User: The target is the helix-turn-helix domain protein from Desulfovibrionaceae, and the binder is a nanobody.
Target sequence: MELVLDLSQVERETALRTWLAYHGIGEKQLAIQVGVSPSSITRIIKGERASRDLVERLVGVGIPASLLPEPGPGRPPRR
Starting binder, numbered sequentially along the chain: QVQLVESGGGLVQAGDSLRLSCAASGLTSSIYSMGWFRQAPGREREFVASIFWRTGYTYGTDSVKGRFAISRDNAKNTMYLQMNSLKPEDTAVYYCAALVELGVLRYYAYWGQGTQVTVSS

Backbone model:
Amino acid sequence: MELVLDLSQVERETALRTWLAYHGIGEKQLAIQVGVSPSSITRIIKGERASRDLVERLVGVGIPASLLPEPGPGRPPRR
Amino acid sequence: QVQLVESGGGLVQAGDSLRLSCAASGLTSSIYSMGWFRQAPGREREFVASIFWRTGYTYGTDSVKGRFAISRDNAKNTMYLQMNSLKPEDTAVYYCAALVELGVLRYYAYWGQGTQVTVSS
């Protein structure tokens, strides 16, 4: 057993970038997998709030929820 | 203790297929992801493919995309690598790895001993 990654005390943006790099996941590849623009991924990495649906899709591909921004208060339901 | 045992390696000709297996035993916590790495003589160990255990999502390096497919059998704690259209440049020792999260955002790896794949032209 070998400790290969410790993000427990790392600032969130750095932690997320490191997590993606460790797993070989490019930002463009991630954008395609979850169906958004690459700039949307960049903004999420920078800490901009995202829809609940997008956050759930990112968790669904394996990203730890603690590394993603929370959806903003008062987010309207989509119709 | 946790053990990863690779099998299925061997000597084949270019264009052939092989299927690698990696069986995990002795686990006391859940697998987060499993993956395959390979190392050719004189080169750094490189990532080949991985699978996230809960969701089944997979990732693979560009050089094997469309030729290699990673899969899992949850009931057996076993991961597979189907290697099709093999090329001499795929010649390497293939290592199985299992990633577990034993603390919040702290990841530990277990490694197998490796299995040799040799592709002759």
């Amino acid at each position: 057993m070998e400790l290969v990654l410790d993000l427990s005390q790392v600032e969130r943006e750095t932690a997320l970038r490191t997590w993606l790099a460790y797993h070989g996941i490019g930002e463009k590849q991630l954008a395609i997998q979850v169906g958004v623009s690459p700039s949307s991924i960049t903004r999420i990495i920078k800490g901009e709030r995202a829809s609940r649906d997008l956050v759930e899709r990112l968790v669904g591909v394996g990203i730890p929820a603690s590394l993603l921004p929370e959806p903003g208060p008062g987010r309207p339901p989509r119709r | 203790q946790v053990q990863l045992v690779e099998s299925g390696g061997g000597l084949v000709q270019a264009g052939d297929s092989l299927r690698l297996s990696c069986a995990a035993s002795g686990l006391t916590s859940s697998i987060y992801s499993m993956g395959w790495f390979r190392q050719a003589p004189g080169r750094e160990r490189e990532f080949v493919a991985s699978i996230f255990w809960r969701t089944g999502y997979t990732y693979g390096t560009d050089s094997v995309k469309g030729r290699f497919a990673i899969s899992r059998d949850n009931a057996k704690n076993t991961m597979y690598l189907q290697m099709n259209s093999l090329k001499p440049e795929d010649t390497a020792v293939y290592y199985c790895a299992a990633l577990v999260e034993l603390g919040v955002l702290r990841y530990y790896a277990y490694w197998g001993q490796g299995t040799q794949v040799t592709v002759s032209s």
All structures here, and all gains, losses and ties, are computed estimates rather than measurements. Take the starting design as the template, meaning the best design so far. The first mutant is T58L/Y107G, with one edit in CDR2 and one in CDR3. How does it fare?

Expert: It is predicted to destabilize the complex, so the template stays as it is. Neither the template nor the mutant has a binding pose the model trusts, so no contact can be cited for either residue. In chemical terms, Leu58 swaps a small polar side chain for a greasy one, while Gly107 removes an aromatic ring altogether. Losing that ring may be part of the cost, but the two edits are not separated.

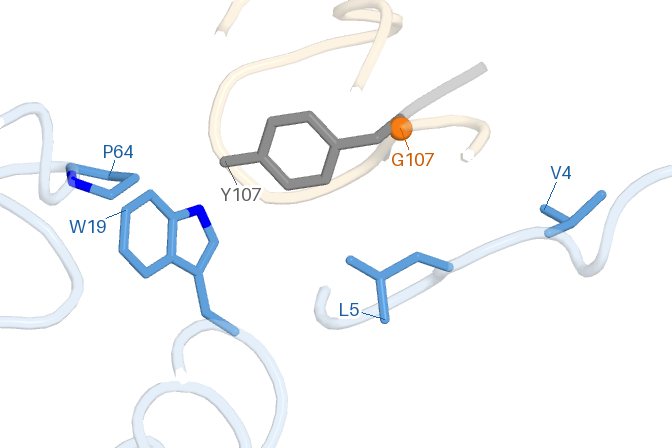
Close-up of Y107G, with the old side chain in gray, the new one in orange and target residues Val4, Leu5, Trp19 and Pro64 in blue. In every panel, a dashed line is a polar contact in that particular model; the discussion ignores those that don't recur across predictions.

User: From the same template, what about F52M/R106L? That changes Phe52 in CDR2 and Arg106 in CDR3.

Expert: This mutant comes out behind in the prediction, and the template is kept. Met52 remains hydrophobic but is no longer aromatic, and Leu106 gives up arginine's positive charge. Either loss could matter, but with no reliable placement before or after the edits, the contacts cannot say which.

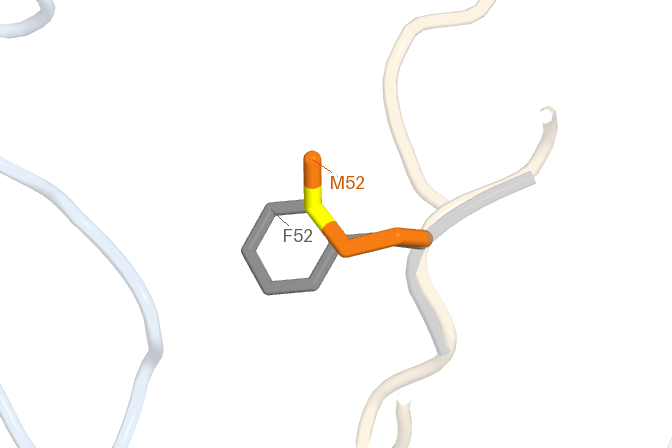
Close-up of F52M, with the old binder laid onto the new pose and no target residue close enough to be drawn.

User: Next is Y59K/A109P/Y110W, with Tyr59 in CDR2 and the other two residues in CDR3. What happens?

Expert: The combination is predicted to be deleterious, and the template is unchanged. Lys59 replaces an aromatic ring with a flexible charged chain, Pro109 stiffens the loop, and Trp110 enlarges an aromatic side chain. The model settles on no dependable interface for either design, so the loss cannot be traced to a contact. Proline's rigidity is one plausible contributor among three.

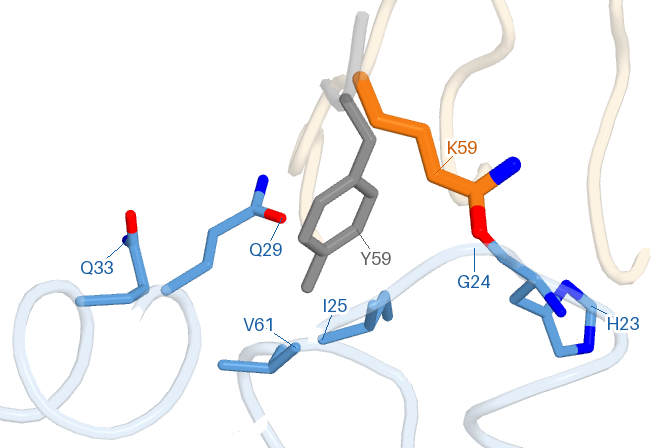
Close-up of Y59K, with target residues His23, Gly24, Ile25, Gln29, Gln33 and Val61.

User: How about F52Y/R54N/L105W? Phe52 and Arg54 are in CDR2, and Leu105 is in CDR3.

Expert: It is predicted to destabilize the complex, so the template carries on. Tyr52 keeps the ring but adds a hydroxyl, Asn54 drops a positive charge, and Trp105 is much bulkier than leucine. The size increase at 105 might be hard to accommodate, though that is only a guess: the binding mode is uncertain on both sides of the comparison.

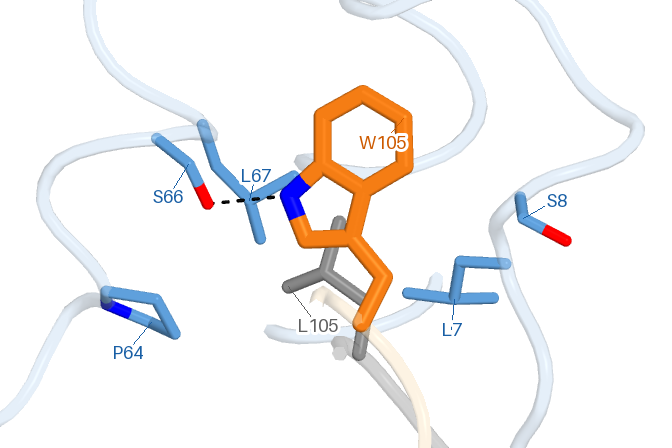
Close-up of L105W, with target residues Leu7, Ser8, Pro64, Ser66 and Leu67.

User: Now three CDR2 edits together: F52L/R54E/Y57P. Better or worse than the template?

Expert: Worse, according to the prediction, and the template stands. Leu52 is greasy but not aromatic, Glu54 reverses the charge, and Pro57 replaces a tyrosine with a rigid, much smaller residue. Three changes this different in one loop may simply be too much at once. The model offers no trustworthy contacts that would single one out.

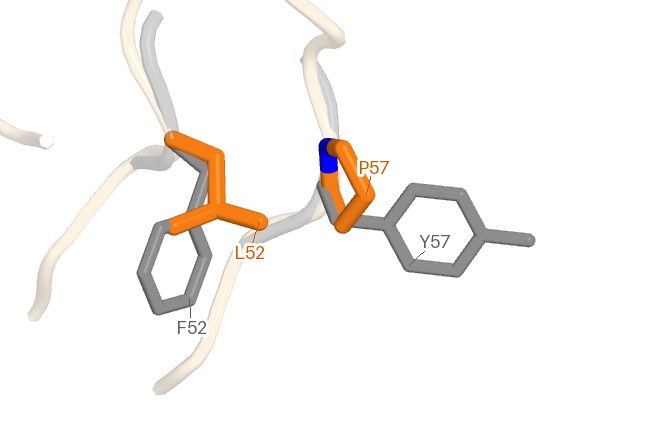
Close-up of F52L and Y57P, with the old binder laid onto the new pose and no target residue close enough to be drawn.

User: Consider F52W/L99I/Y110I, one edit in CDR2 and two in CDR3.

Expert: This one is predicted to be neutral: it neither gains nor loses appreciably, and the template is retained. Trp52 is still aromatic, and Ile99 is the same size as leucine. Ile110 departs further, giving up both ring and hydroxyl. All three new side chains are hydrophobic, which may help explain the tie, although opposing effects could also cancel. Neither pose is firm enough to tell.

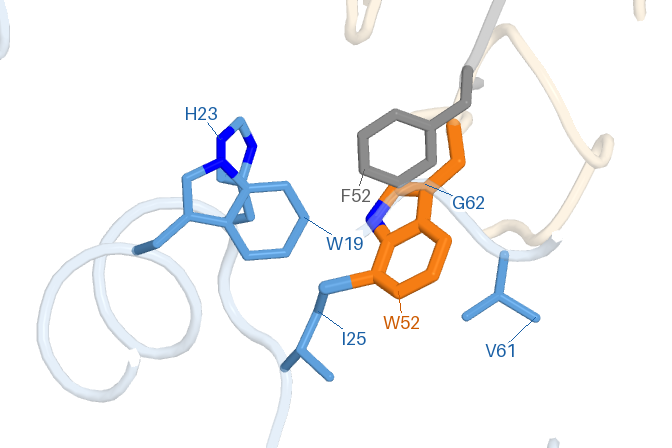
Close-up of F52W, with target residues Trp19, His23, Ile25, Val61 and Gly62.

User: What does Y32W/Y107N do? Tyr32 is in CDR1 and Tyr107 is in CDR3.

Expert: It falls behind the template in the prediction and is not carried forward. Trp32 is larger than tyrosine and lacks its hydroxyl, while Asn107 exchanges an aromatic ring for a small polar group. A polar residue at 107 may be a poor substitute for a ring, but Trp32 could equally be responsible. No confident set of contacts exists to decide between them.

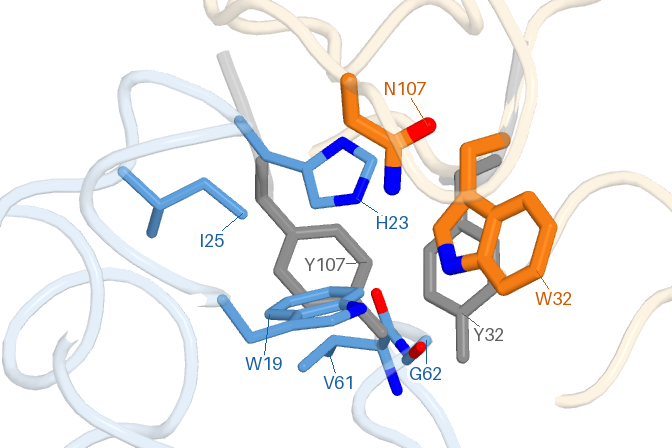
Close-up of Y107N and Y32W, with the old binder laid onto the new pose and target residues Trp19, His23, Ile25, Val61 and Gly62.

User: And Y32S/Y59W, pairing CDR1 with CDR2?

Expert: The pair is predicted to be deleterious, leaving the template in place. Ser32 keeps a hydroxyl but loses the ring, and Trp59 is bulkier than the tyrosine it replaces. Loss of aromatic surface at 32 is a reasonable suspect. It remains only that, because the interface is still unresolved in the model.

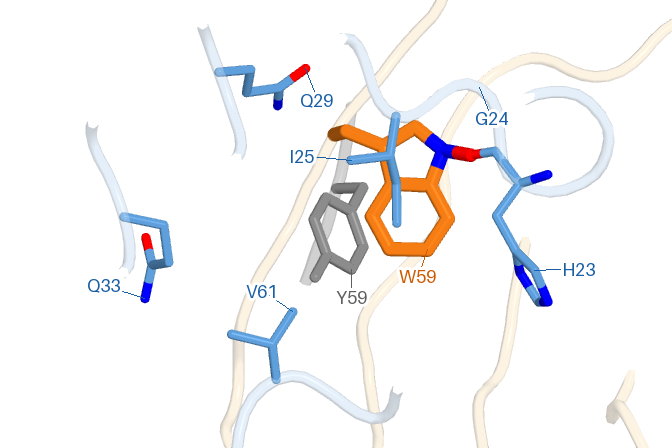
Close-up of Y59W, with target residues His23, Gly24, Ile25, Gln29, Gln33 and Val61.

User: Next comes T58D/Y107F, in CDR2 and CDR3. What does the prediction say?

Expert: It is predicted to stabilize the complex by a large margin, and it becomes the new template. A confident pose now appears. Phe107 lies against the target's Leu5 and Trp19, and its backbone hydrogen-bonds with the backbone of Leu5. Asp58 only grazes the target's Gln29. Phenylalanine is tyrosine without the hydroxyl, so it may suit this hydrophobic patch better. The contacts point toward 107, but no mutant tests either edit alone.

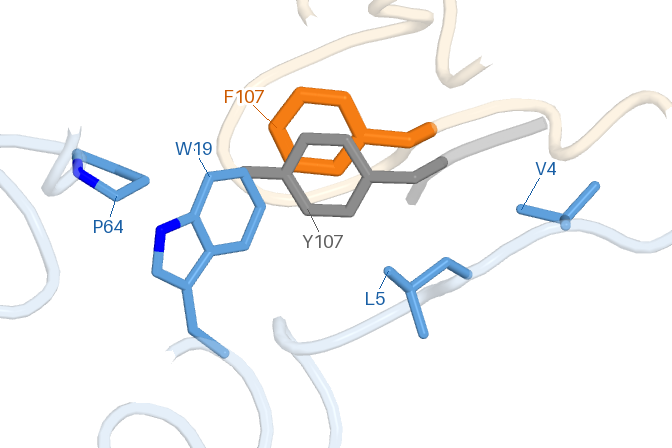
Close-up of Y107F, with target residues Val4, Leu5, Trp19 and Pro64.

User: Starting from that template, try L105K/A109E, two charged residues in CDR3.

Expert: The mutant is predicted to be strongly deleterious, so the T58D/Y107F template remains. There, Leu105 covers the target's Leu7, Ser8, Pro64, Ser66 and Leu67, and its backbone bonds with that of Leu7. Ala109 makes a similar backbone bond with target Leu3. With Lys105 and Glu109, the confident pose disappears. This template may not tolerate both charges together, but the result does not show which one hurts.

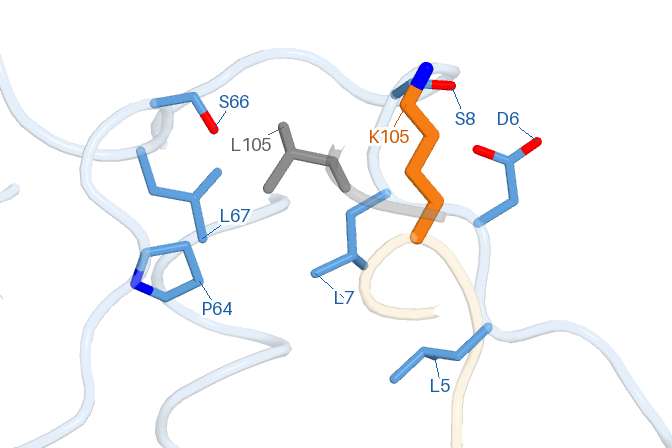
Close-up of L105K, with the mutant laid onto the earlier design's pose and target residues Leu5, Asp6, Leu7, Ser8, Pro64, Ser66 and Leu67.

User: Still on that template, what about L99Y/L105T in CDR3?

Expert: A large predicted loss, and the template holds. Leu99 sits against the target's Leu5, Trp19 and Tyr22, while Leu105 has the broad contact with Leu7 and its neighbors described above. Tyr99 is bulkier and more polar; Thr105 is smaller and more polar. Once both are in place, the model no longer finds a reliable interface. Poorer hydrophobic fit is a likely theme, with the two contributions left unresolved.

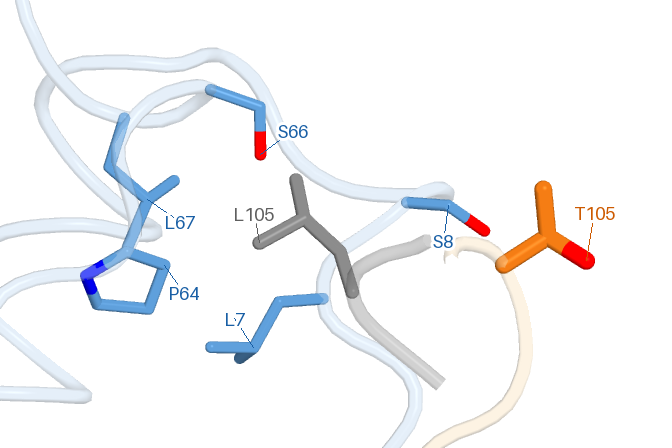
Close-up of L105T, with the mutant laid onto the earlier design's pose and target residues Leu7, Ser8, Pro64, Ser66 and Leu67.

User: Now Y59F/Y108Q, which removes a hydroxyl in CDR2 and replaces a ring with an amide in CDR3.

Expert: It comes out ahead in the prediction, and both edits join the template. Tyr59 touches the target's Ile25, Gln29 and Gln33, and hydrogen-bonds to Gln33 and to the backbone of Val61. Phe59 gives up those bonds and rests on Ile25 and Val61. Tyr108 lies on target Met1 and Val4, whereas the Gln108 side chain hydrogen-bonds to the backbone of Leu3.

Nearby, Tyr32 gains a hydrogen bond to the backbone of target Gly62, Phe52 gains contact with Val61, and Tyr57 shifts from Gly60 to Gln33. Better-matched polarity at both sites could explain the gain, but the edits are not isolated.

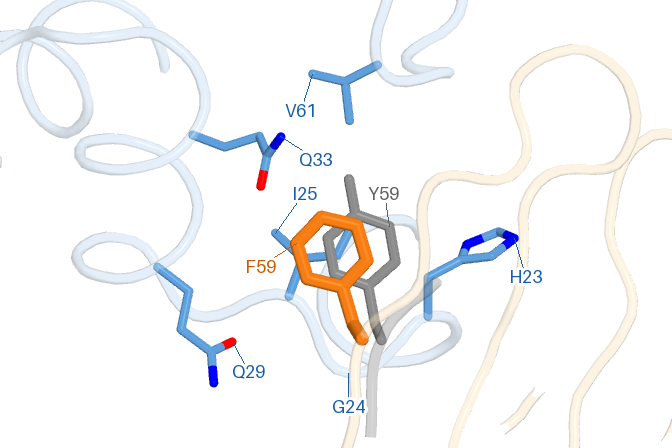
Close-up of Y59F, with target residues His23, Gly24, Ile25, Gln29, Gln33 and Val61.

User: On the updated template, consider T55N/L105K/A109E, with Asn55 in CDR2.

Expert: This mutant is predicted to be beneficial, and it becomes the template. Thr55 has only marginal contact with target Gly60 and Val61; Asn55's side chain hydrogen-bonds to the backbone of both. Lys105 keeps leucine's backbone bond with Leu7 and its contacts with Leu7, Ser8, Ser66 and Leu67, losing only Pro64, which Phe107 now touches. Glu109 keeps the backbone bond with Leu3 and adds side-chain contact there. Phe52 loses Val61.

The Lys105/Glu109 pair did badly earlier, so its effect seems to depend on context. Asn55 and the previous round's edits are both new here, and either could account for the change.

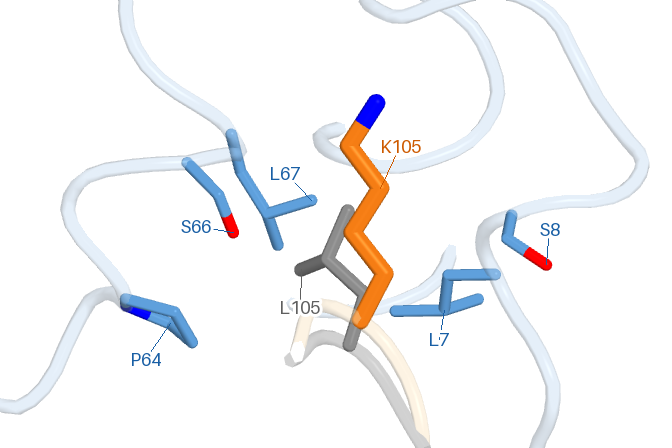
Close-up of L105K, with target residues Leu7, Ser8, Pro64, Ser66 and Leu67.

User: What follows from K105G/F107Y, which strips one CDR3 side chain and restores the original tyrosine at 107?

Expert: The complex is predicted to be greatly destabilized, and the template is kept. Lys105 reaches Leu7, Ser8, Ser66 and Leu67 on the target; glycine has no side chain to do so. Phe107 sits against Trp19 and Pro64, where tyrosine would bring back a polar hydroxyl. The confident pose is lost. Both changes plausibly weaken the contact, but their shares are unknown.

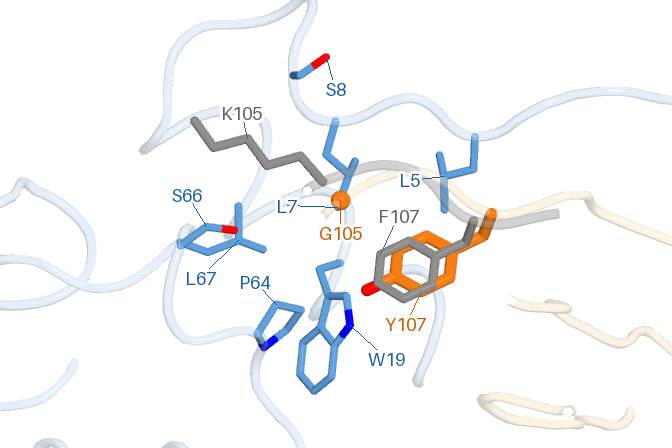
Close-up of F107Y and K105G, with target residues Leu5, Leu7, Ser8, Trp19, Pro64, Ser66 and Leu67.

User: And F59M/R106Y/Y110G, one edit in CDR2 and two in CDR3?

Expert: It lands far behind in the prediction, so nothing changes in the template. Phe59 contacts the target's Ile25, Gln29 and Val61, Arg106 forms a salt bridge with Asp6, and Tyr110 leans on Glu2. No dependable pose survives the edits. Tyrosine cannot replace arginine's positive charge opposite Asp6, which is a sensible partial explanation. Met59 and Gly110 also discard aromatic rings, so the blame cannot be assigned.

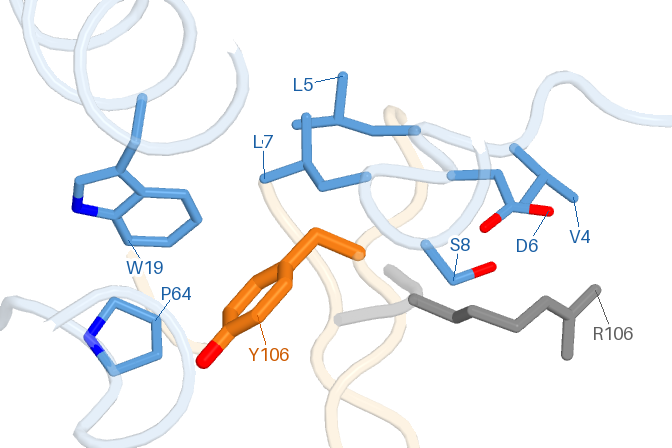
Close-up of R106Y, with the mutant laid onto the earlier design's pose and target residues Val4, Leu5, Asp6, Leu7, Ser8, Trp19 and Pro64.

User: Try Y32I/F52V/Q108L, which puts an aliphatic residue into each of the three CDRs.

Expert: Strongly deleterious, by the prediction; the template survives intact. Tyr32 touches target Trp19 and Gly62 and hydrogen-bonds to the Gly62 backbone. Phe52 nestles among Trp19, His23, Ile25 and Gly62, and Gln108 hydrogen-bonds to the Leu3 backbone. Ile32 and Leu108 cannot make those side-chain hydrogen bonds, and Val52 offers less surface than phenylalanine. Together these losses may explain why the confident interface vanishes, though not in what proportion.

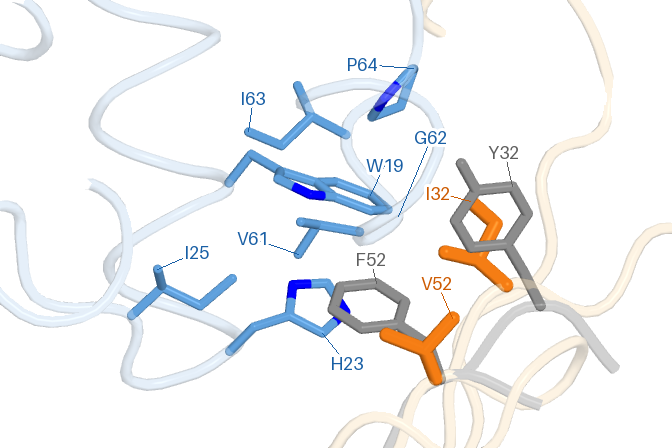
Close-up of F52V and Y32I, with the mutant laid onto the earlier design's pose and target residues Trp19, His23, Ile25, Val61, Gly62, Ile63 and Pro64.

User: What about K105M/R106I, replacing two neighboring positive charges in CDR3?

Expert: It is predicted to destabilize the complex, and the template is not replaced. Here most contacts persist. Met105 keeps the backbone bond with Leu7 and touches the same four target residues as Lys105. Ile106 still touches Asp6 but loses arginine's salt bridge. Elsewhere, Glu109 gains contact with target Tyr22 while Phe37 loses it. The missing charge pair is the clearest candidate for the decline, although Met105 is not tested alone.

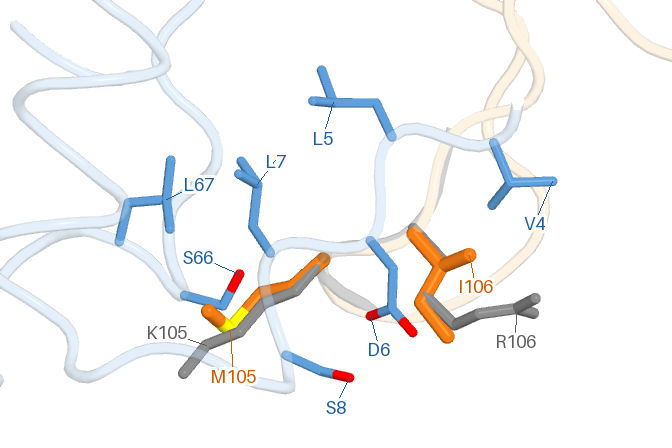
Close-up of K105M and R106I, with target residues Val4, Leu5, Asp6, Leu7, Ser8, Ser66 and Leu67.

User: Which design is best overall, then, and what does this target want from a binder?

Expert: The best is the template that carries T55N, T58D, Y59F, L105K, Y107F, Y108Q and A109E. It is predicted to be far better than the starting design.
Final binder sequence: QVQLVESGGGLVQAGDSLRLSCAASGLTSSIYSMGWFRQAPGREREFVASIFWRNGYDFGTDSVKGRFAISRDNAKNTMYLQMNSLKPEDTAVYYCAALVELGVKRFQEYWGQGTQVTVSS

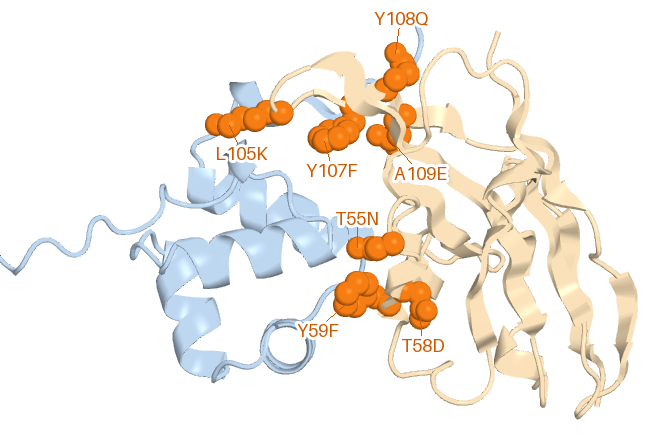
The whole final complex, with the target in pale blue, the binder in pale orange and the side chains that differ from the start as orange spheres.

The predictions favor a CDR3 that runs along target residues 3 to 7. The backbones of binder residues 105, 107 and 109 bond with those of Leu7, Leu5 and Leu3. Between them, Arg106 pairs with Asp6 and Gln108 reaches the Leu3 backbone. Every mutant that replaces Arg106 does worse, always alongside other edits, so keeping a positive charge there looks prudent.

At 107, phenylalanine is favored beside Trp19 and Pro64; mutants with glycine, asparagine or tyrosine there fare worse. Leu99 fills a hydrophobic site by Leu5, Trp19 and Tyr22. Isoleucine appears in a neutral mutant, tyrosine in a poor one. Position 105 needs a side chain that can lie along Leu7 and Leu67: lysine works in the final context, while glycine, threonine and tryptophan appear only in losing mutants.

The other loops cover the target's Trp19 to Ile25 stretch and the turn around Gly60 to Gly62. Aromatic residues are favored at 32, 52 and 59, but not interchangeably: tyrosine suits 32 and phenylalanine suits 59, while 52 has phenylalanine, with tryptophan in a neutral mutant. Asn55 adds side-chain hydrogen bonds to the backbone of Gly60 and Val61.

What to avoid, on these predictions, is losing the charge opposite Asp6, trimming the aromatic residues, or putting proline at 57 or 109. Most edits were tested in combination, so these are preferences to test further, not settled rules for each residue.